The target was a peptidase M48 domain-containing protein from Pseudomonadota: MNAVCRRVLALGLASVFSGGAAAVQLAYEPTALDWTSGEVGRIGAETLQQTVAHAARHDRLGCVQHCDRLQRIFDRLVVEARQQTRRAALLPWSLTVLHQDDSGAFALPDGQVVVSETLIDDRGLSDEALAFVLAHEMAHSLLEHERQLLTAGRLLLPRLVERSVPDMYVEFEFNFGLLKTLEPVLHQGEYEADELGLLLAALAGYAPARQLEFMQNEVAEDDGRRPLAATHPAATQRLLRLQERLPLAWRLYEAARRDTAGRRP

The starting binder was a nanobody: QVQLVESGGGLVQAGGSLRLSCAASGYFFSRFGMGWYRQAPGKERELVAGISAVGGITYYADSVKGRFTISRDNAKNTVYLQMNSLKPEDTAVYYCAAVSWQRGGVDYWGQGTQVTVSS

Predicted complex (target, then binder):
Amino acid sequence: MNAVCRRVLALGLASVFSGGAAAVQLAYEPTALDWTSGEVGRIGAETLQQTVAHAARHDRLGCVQHCDRLQRIFDRLVVEARQQTRRAALLPWSLTVLHQDDSGAFALPDGQVVVSETLIDDRGLSDEALAFVLAHEMAHSLLEHERQLLTAGRLLLPRLVERSVPDMYVEFEFNFGLLKTLEPVLHQGEYEADELGLLLAALAGYAPARQLEFMQNEVAEDDGRRPLAATHPAATQRLLRLQERLPLAWRLYEAARRDTAGRRP
Amino acid sequence: QVQLVESGGGLVQAGGSLRLSCAASGYFFSRFGMGWYRQAPGKERELVAGISAVGGITYYADSVKGRFTISRDNAKNTVYLQMNSLKPEDTAVYYCAAVSWQRGGVDYWGQGTQVTVSS
Repeated sequence: MNAVCRRVLALGLASVFSGGAAAVQLAYEPTALDWTSGEVGRIGAETLQQTVAHAARHDRLGCVQHCDRLQRIFDRLVVEARQQTRRAALLPWSLTVLHQDDSGAFALPDGQVVVSETLIDDRGLSDEALAFVLAHEMAHSLLEHERQLLTAGRLLLPRLVERSVPDMYVEFEFNFGLLKTLEPVLHQGEYEADELGLLLAALAGYAPARQLEFMQNEVAEDDGRRPLAATHPAATQRLLRLQERLPLAWRLYEAARRDTAGRRP
Repeated sequence: QVQLVESGGGLVQAGGSLRLSCAASGYFFSRFGMGWYRQAPGKERELVAGISAVGGITYYADSVKGRFTISRDNAKNTVYLQMNSLKPEDTAVYYCAAVSWQRGGVDYWGQGTQVTVSS
């Protein structure tokens, strides 16, 4: 039953690439995915194009306050993400920044990340918490969670096997019964993105304990409201799982700091 | 802050037509799927029609297929519901909604507009 997404394989501190600065690679193999990769990517690109056009029309596109820190953090994360798989090395990773917007942060299938400065300002995010947020979104692209969800939907509802990818998006948008049935897949995806996000940001030089500030704040601000289909697990459960991964994240952070200290100009 | 404002409701005889509009402001209209829901007195709110954020793909409840048409104009931040061949059973308050699957439900609701179909 749980064959759609398998695991993050944590490598020890073994180098995958030769050189004076050892790159730490997280061995990561997503579950075999059925059809739809090209169409999912194309729809993601169309979604981004529409998002950008709409934001520009309403004077909300672009960075106002956090430009240098956002670009610096994202660039460091991209370096680490590109070392994880051959696909990730070739993805057109990009960051789109919005202002005066309540969208938060999200990722599109091919590594296009969108973040609103309102999220940063409202939460008072540290660089480490912001790195975690961005890495979490990048992990959805790395792990192809959208394709995994489409695959699971078609497996659970055979009438959907003949549907195009756009028709599947309509089902996800409006068929709340389907989304409720898919909650375990959605929740597992969030746990995986949390874990991989924590580890990637640690590799990029962001202290693991400070990264958890984001989820600690989410626990503190949980108002108990529940949507009809919960696409995200409770923040308390997410925090618990992140805390269980802290020892590994610290080891990766410390290894990355040793390599960076040896290379610092 | 997001605001959705419905208009176009009213009283109409059975067999007649109405066109509902929903004007959206204060956010990213094109990022959301847009839907029309309705609620008759004493009943739960139900989906009537939806239109995706991307590609303009539509979804209809079985009770309205062939009679109702949803469309959107992203340049005007507006979604429409054309209702033809109206029946007394279509009498309800009609609500516009913005939906994203990432949040698992309706993100924003309008205030509603009354549609009354007399026999």

The site had two main parts. The binder's CDR1 lay against target His54 and the region from Asp101 to Phe106, while CDR2 and CDR3 gathered around a largely hydrophobic helical stretch running from target Pro166 to Phe176. CDR3 also reached a target loop at Ala229 and Thr231. Numbering is sequential along each chain and follows no antibody scheme.

All structures and binding outcomes here were computed rather than measured. Each design was compared with the best so far, called the reference, which was initially the starting nanobody.

## R103Y and Y108W

The first design paired R103Y with Y108W in CDR3, and it was predicted to impair binding. In the reference, binder Arg103 only grazed target Pro227, Ala229 and Thr231, while binder Tyr108 hydrogen-bonded to target Asp102. Tryptophan lacks tyrosine's hydroxyl, which may have mattered, but the design had no reliable pose and neither swap could be blamed alone.

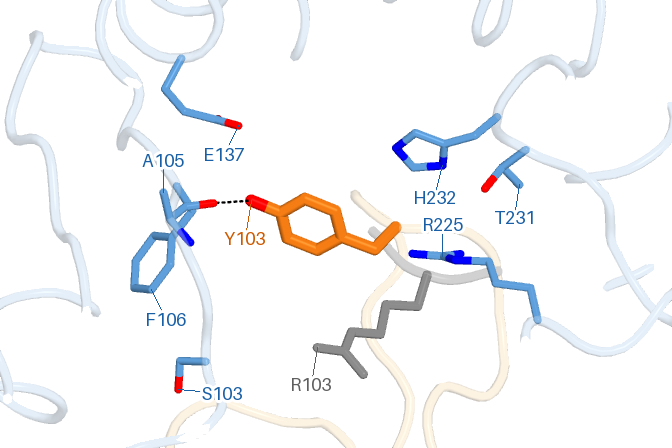
R103Y near target Phe106, Arg225 and Thr231, with the old side chain gray, the new one orange and target residues blue. Here and below, any dashes link polar atoms that lie close in one sampled model; some don't hold up in repeat predictions, and the text doesn't count them.

## G105H

I'd call G105H a predicted loser for binding. Gly105, in the binder's CDR3, had brushed target Phe176, and with histidine there the complex could not be placed with confidence. The ring may have crowded the loop or restricted a bend that glycine allowed.

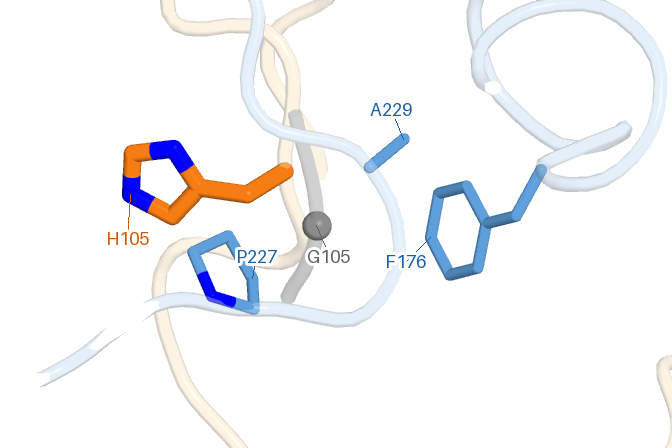
G105H with target Phe176, Pro227 and Ala229.

## G50I

Honestly, the G50I mutant looked like a step backward in the model. Gly50, in the binder's CDR2, lay just within reach of target Phe174. Isoleucine might seem a natural partner for that ring, but no dependable pose emerged, perhaps because a branched side chain had no room.

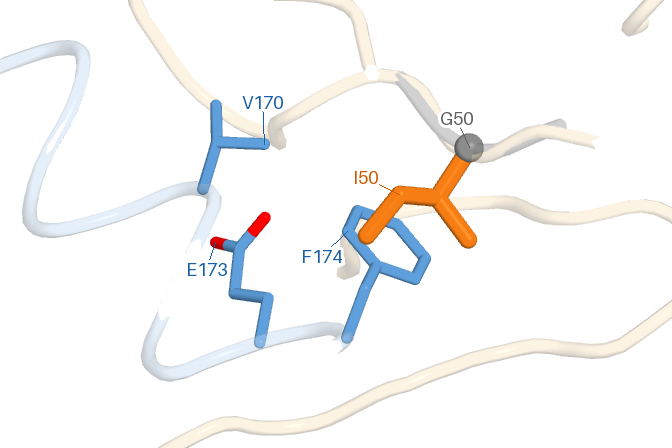
G50I laid onto the earlier design's pose, beside target Val170, Glu173 and Phe174.

## G33L

Modeled next was G33L in CDR1, and it appeared to weaken binding. Binder Gly33 had made glancing contact with target Glu173 and Phe174, and the leucine version had no trustworthy pose. As at position 50, light contact may have meant a close fit with little space to fill.

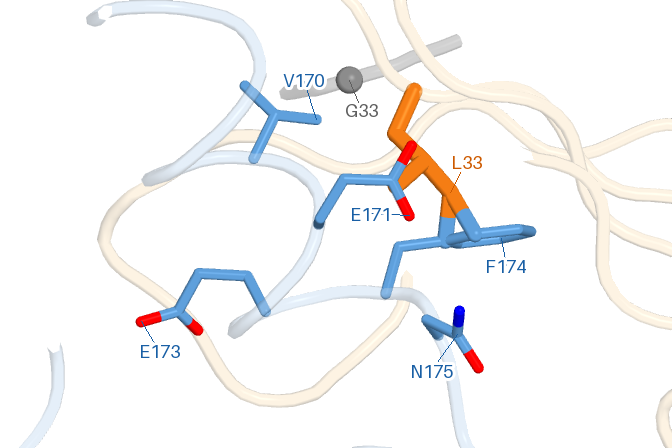
G33L beside target Val170, Glu173 and Phe174.

## F28K

I'd count F28K as a loss for predicted binding. Phe28, in the binder's CDR1, had rested against target His54, Ala55, Arg60, Leu98 and Asp101. Lysine gave up that broad aromatic surface and put a positive charge where Arg60 had been a neighbor. Either could have hurt, though the pose was too uncertain to tell.

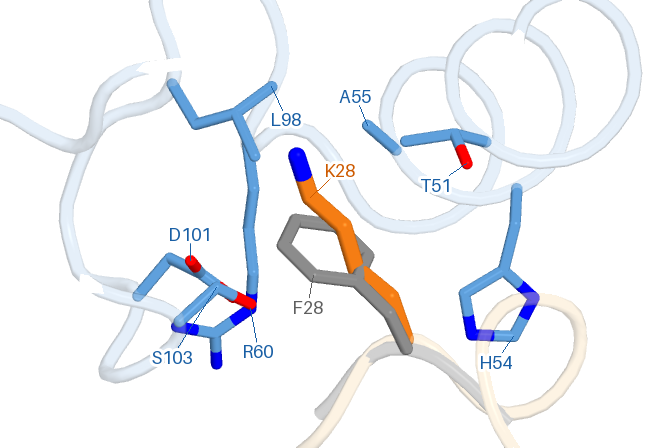
F28K laid onto the earlier design's pose, near target His54, Arg60, Leu98 and Asp101.

## S30V

The S30V mutant looked like a large improvement in predicted binding, and it became the reference. Both serine and valine at this CDR1 position packed against target His54, but valine's methyl groups plausibly suited the ring better.

Elsewhere, binder Asn77 gained a hydrogen bond to that same histidine, and binder Val54 picked up target Tyr169. In CDR3, a backbone hydrogen bond from Gly104 to target Ala229 gave way to one from Arg103 to target Thr231. The benefit may have come partly from this wider settling.

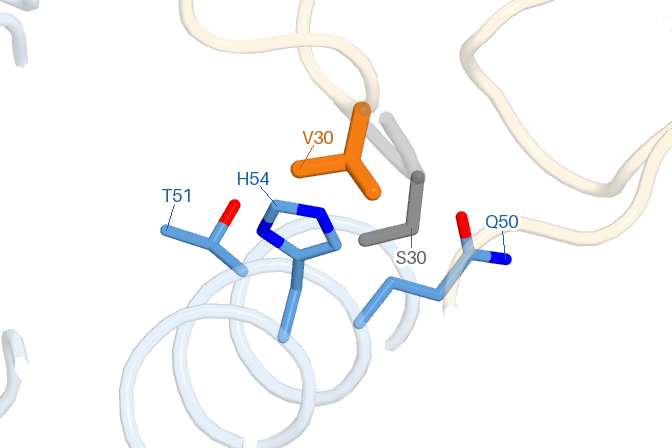
S30V with target Gln50, Thr51 and His54.

## G35K and G105L

Modeled together, G35K and G105L appeared to impair binding severely. Binder Gly35 had skimmed target Phe174, and binder Gly105 had skimmed target Phe176 and Leu179. No convincing pose remained. Added bulk at either site, or a charge against Phe174, could have been responsible.

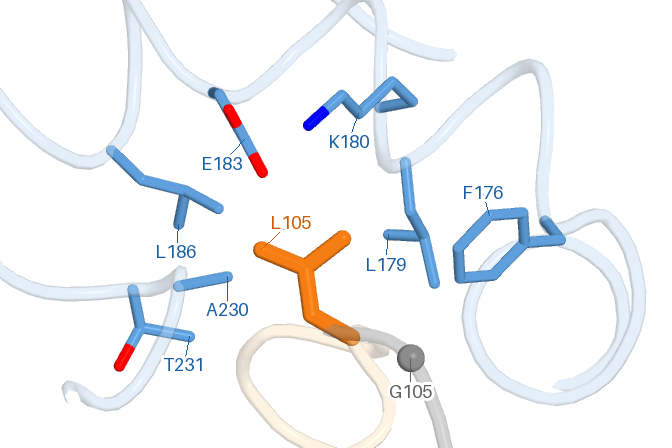
G105L near target Phe176, Leu179 and Ala230.

## G104K

I'd call G104K a loser for modeled binding. Binder Gly104 had lightly touched target Leu179 and Thr231, whereas lysine packed against target Ala230. Meanwhile binder Arg103 lost its backbone hydrogen bond to Thr231, and binder Val106 came off target Phe176. The new contact apparently did not pay for the disturbance to CDR3.

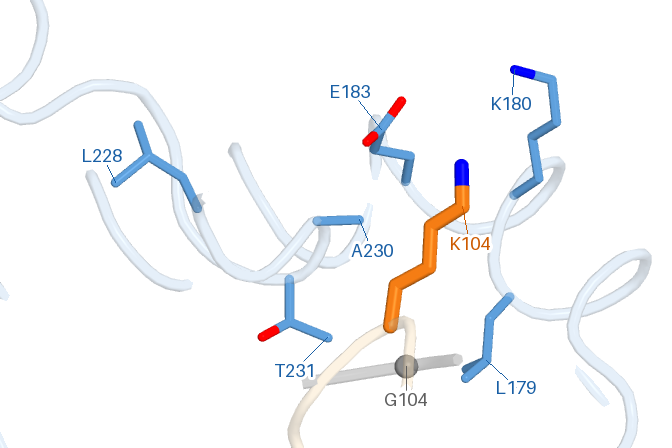
G104K among target Leu179, Lys180, Ala230 and Thr231.

## R31G

Honestly, R31G looked like a wash in the prediction, and the reference stayed. Binder Arg31 had leaned on target Phe106, while glycine held no lasting contact. Binder Phe28 picked up target Ser103 and Phe106, and binder Ser52 gained a hydrogen bond to target Glu173, which may have offset the loss.

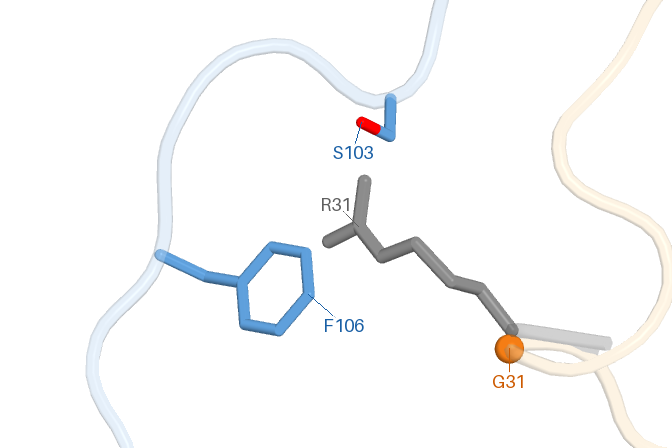
R31G with target Ser103 and Phe106.

## S52T

The model of S52T in CDR2 pointed to better binding, and this design became the reference. Binder Ser52 had only grazed target Val170, Glu173 and Phe174, but threonine packed against Val170 and Glu173. It kept the hydroxyl and added one methyl group, probably enough to fill a small gap.

Binder Gly33 also gained a backbone hydrogen bond to Glu173. In the same loop, Tyr27 met target Arg60, and Phe28 traded target Thr51 for Asp102. Binder Arg103 lost its bond to target Thr231.

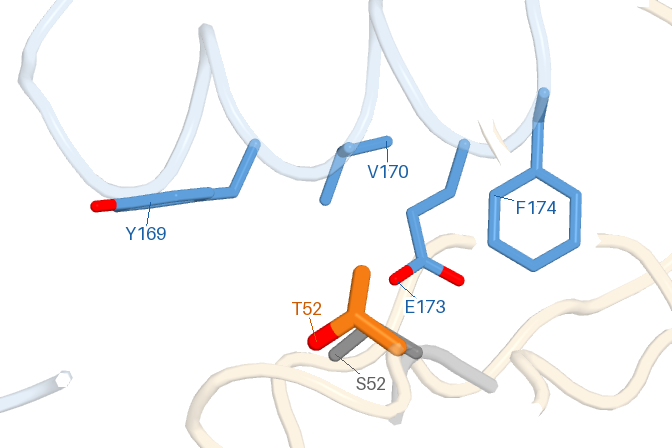
S52T against target Val170, Glu173 and Phe174.

## G104M

I'd call G104M neutral for predicted binding, so it was not kept. Where binder Gly104 had brushed target Phe176 and Leu179, methionine lay against target Leu179, Lys180 and Ala230. The extra contact brought no clear benefit. Still, this suggested that lysine's trouble here had been more than length, perhaps its charge near Lys180.

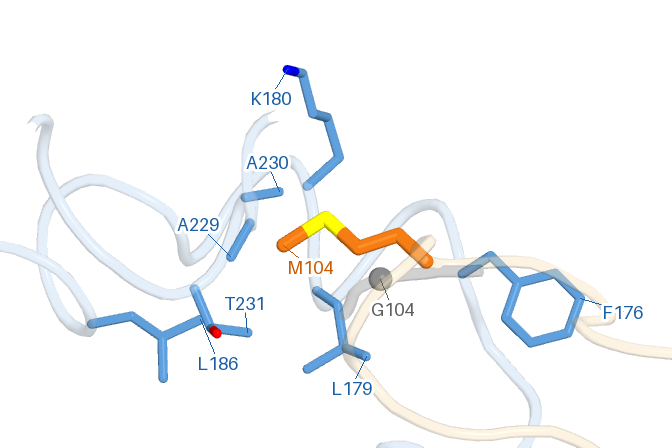
G104M with target Leu179, Lys180 and Ala230.

## R103S

The R103S mutant also looked like a wash in the model and was set aside. Binder Arg103 had been at the fringe of target Ala229 and Ala230, and serine made no persistent contact. Binder Val54 gained a backbone hydrogen bond to target Glu173. The arginine side chain seemed to contribute little.

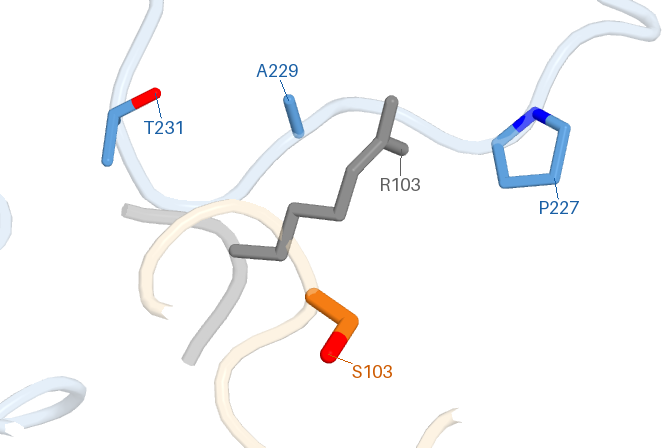
R103S near target Pro227, Ala229 and Thr231.

## F28W

When F28W was modeled, it appeared to impair binding. Binder Phe28 had packed against target Asp102, which the larger tryptophan hardly reached. Binder Val54 exchanged target Tyr169 for Thr47, and binder Arg31 gained target Ser103. With both lysine and tryptophan faring worse, this position seemed to favor phenylalanine's particular size and shape.

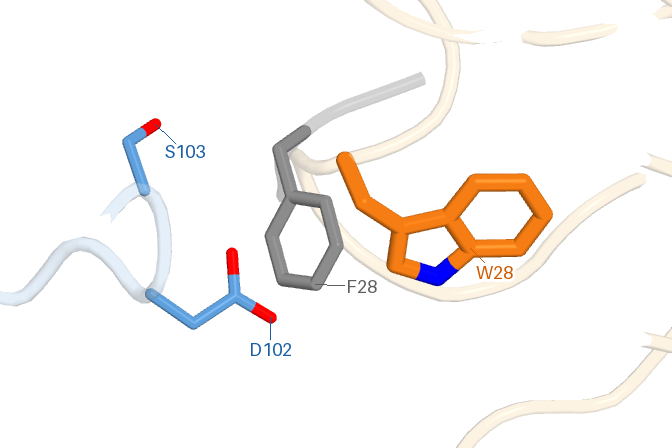
F28W beside target Asp102 and Ser103.

## Y27N

I'd rate Y27N as neutral for expected binding, and it was not carried forward. Asparagine at this CDR1 position lay against target Arg60 just as tyrosine had, and binder Asn74 added a backbone hydrogen bond to target His54. The Arg60 contact apparently did not need an aromatic ring.

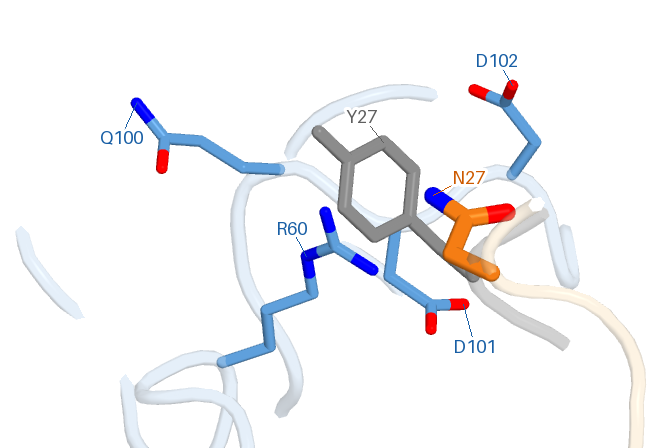
Y27N with target Arg60, Asp101 and Asp102.

## G56N and W101Y

Honestly, the G56N and W101Y double mutant looked like a predicted improvement, and it became the reference. In the binder's CDR2, Gly56 had no stable contact, whereas asparagine hydrogen-bonded to target Gln50, a natural pairing of amides. In CDR3, Trp101 had packed against target Leu149 and Phe172. The smaller tyrosine kept Phe172 and traded Leu149 for Glu173 and Leu179.

The backbone hydrogen bond to target Glu173 passed from binder Gly33 to binder Val54, which let go of target Ile43. Binder Arg31 gained target Ser103. Neither swap was tried alone, so the credit belonged to the pair.

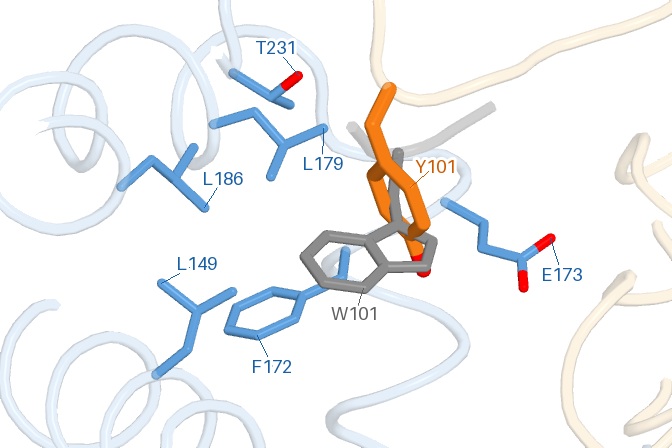
W101Y among target Leu149, Phe172, Glu173 and Leu179.

## V54L

Modeled on the new reference, V54L appeared to damage binding badly. Binder Val54 had packed against target Tyr169 and made a backbone hydrogen bond to target Glu173. Leucine kept Tyr169 and reached target Ile43 and Thr47, but the hydrogen bond was gone. Binder Phe28 also gained target Asp101. The longer side chain may have pushed CDR2 out of position, though these contacts did not fully explain so large a drop.

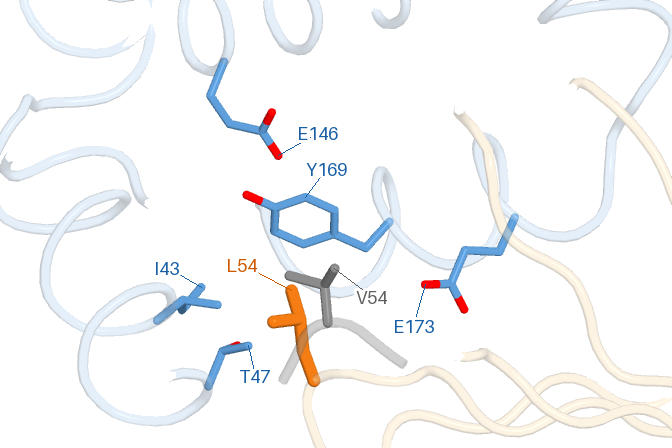
V54L with target Ile43, Thr47, Tyr169 and Glu173.

## T52S and V54L

I'd call T52S with V54L a heavy loser for predicted binding. It removed the methyl group from binder Thr52, which had packed against target Val170 and Glu173, and again replaced binder Val54 beside target Tyr169. No reliable pose resulted. V54L had already fared very poorly alone, and restoring serine did not rescue it.

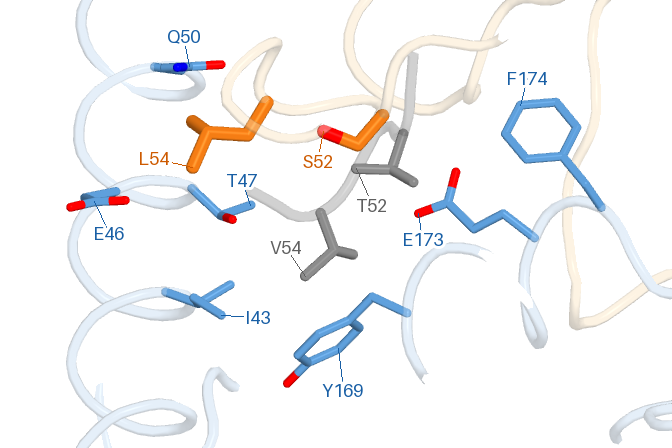
V54L and T52S laid onto the earlier design's pose, near target Thr47, Tyr169 and Glu173.

## What this target wants

The best design overall carried S30V, S52T, G56N and W101Y: QVQLVESGGGLVQAGGSLRLSCAASGYFFVRFGMGWYRQAPGKERELVAGITAVGNITYYADSVKGRFTISRDNAKNTVYLQMNSLKPEDTAVYYCAAVSYQRGGVDYWGQGTQVTVSS

It was predicted to bind far better than the starting nanobody, with a confidently modeled interface.

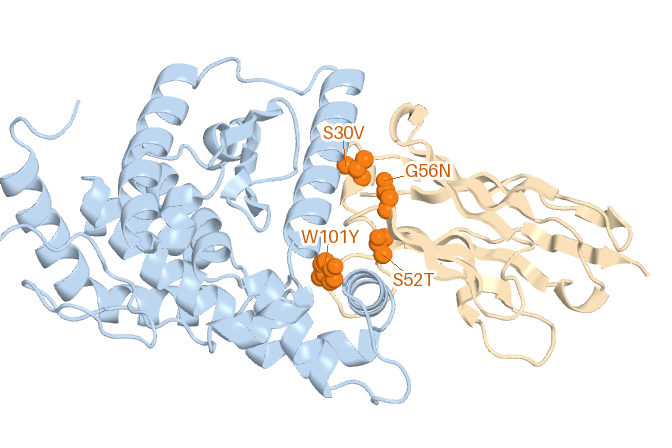
The final complex, with the target pale blue, the binder pale orange and side chains that differ from the start as orange spheres.

The predictions favored close packing on the target's helix around Glu173. In the binder's CDR2, that meant small branched side chains, Thr52 and Val54, with the backbone at positions 53 and 54 hydrogen-bonding to Glu173. Polar Asn56 facing target Gln50 and aromatic Tyr101 against target Phe172 and Leu179 were favored as a pair. Binder Leu47, Ile57, Tyr59, Val99 and Val106 covered the hydrophobic surface from target Pro166 to Phe176, though they were never varied.

In CDR1, the predictions favored a compact hydrophobic Val30 against target His54, supported by a hydrogen bond from binder Asn77, and phenylalanine at position 28. Binder positions 27, 31 and 103 accepted smaller residues, and 104 accepted methionine, all without clear gain.

The changes to avoid were leucine at binder position 54, lysine or tryptophan at 28, lysine at 104, and bulky replacements for the glycines at 33, 50, 105 and possibly 35. Against this target, extra contacts alone were a poor guide, and the predictions favored modest changes that fit the existing surface.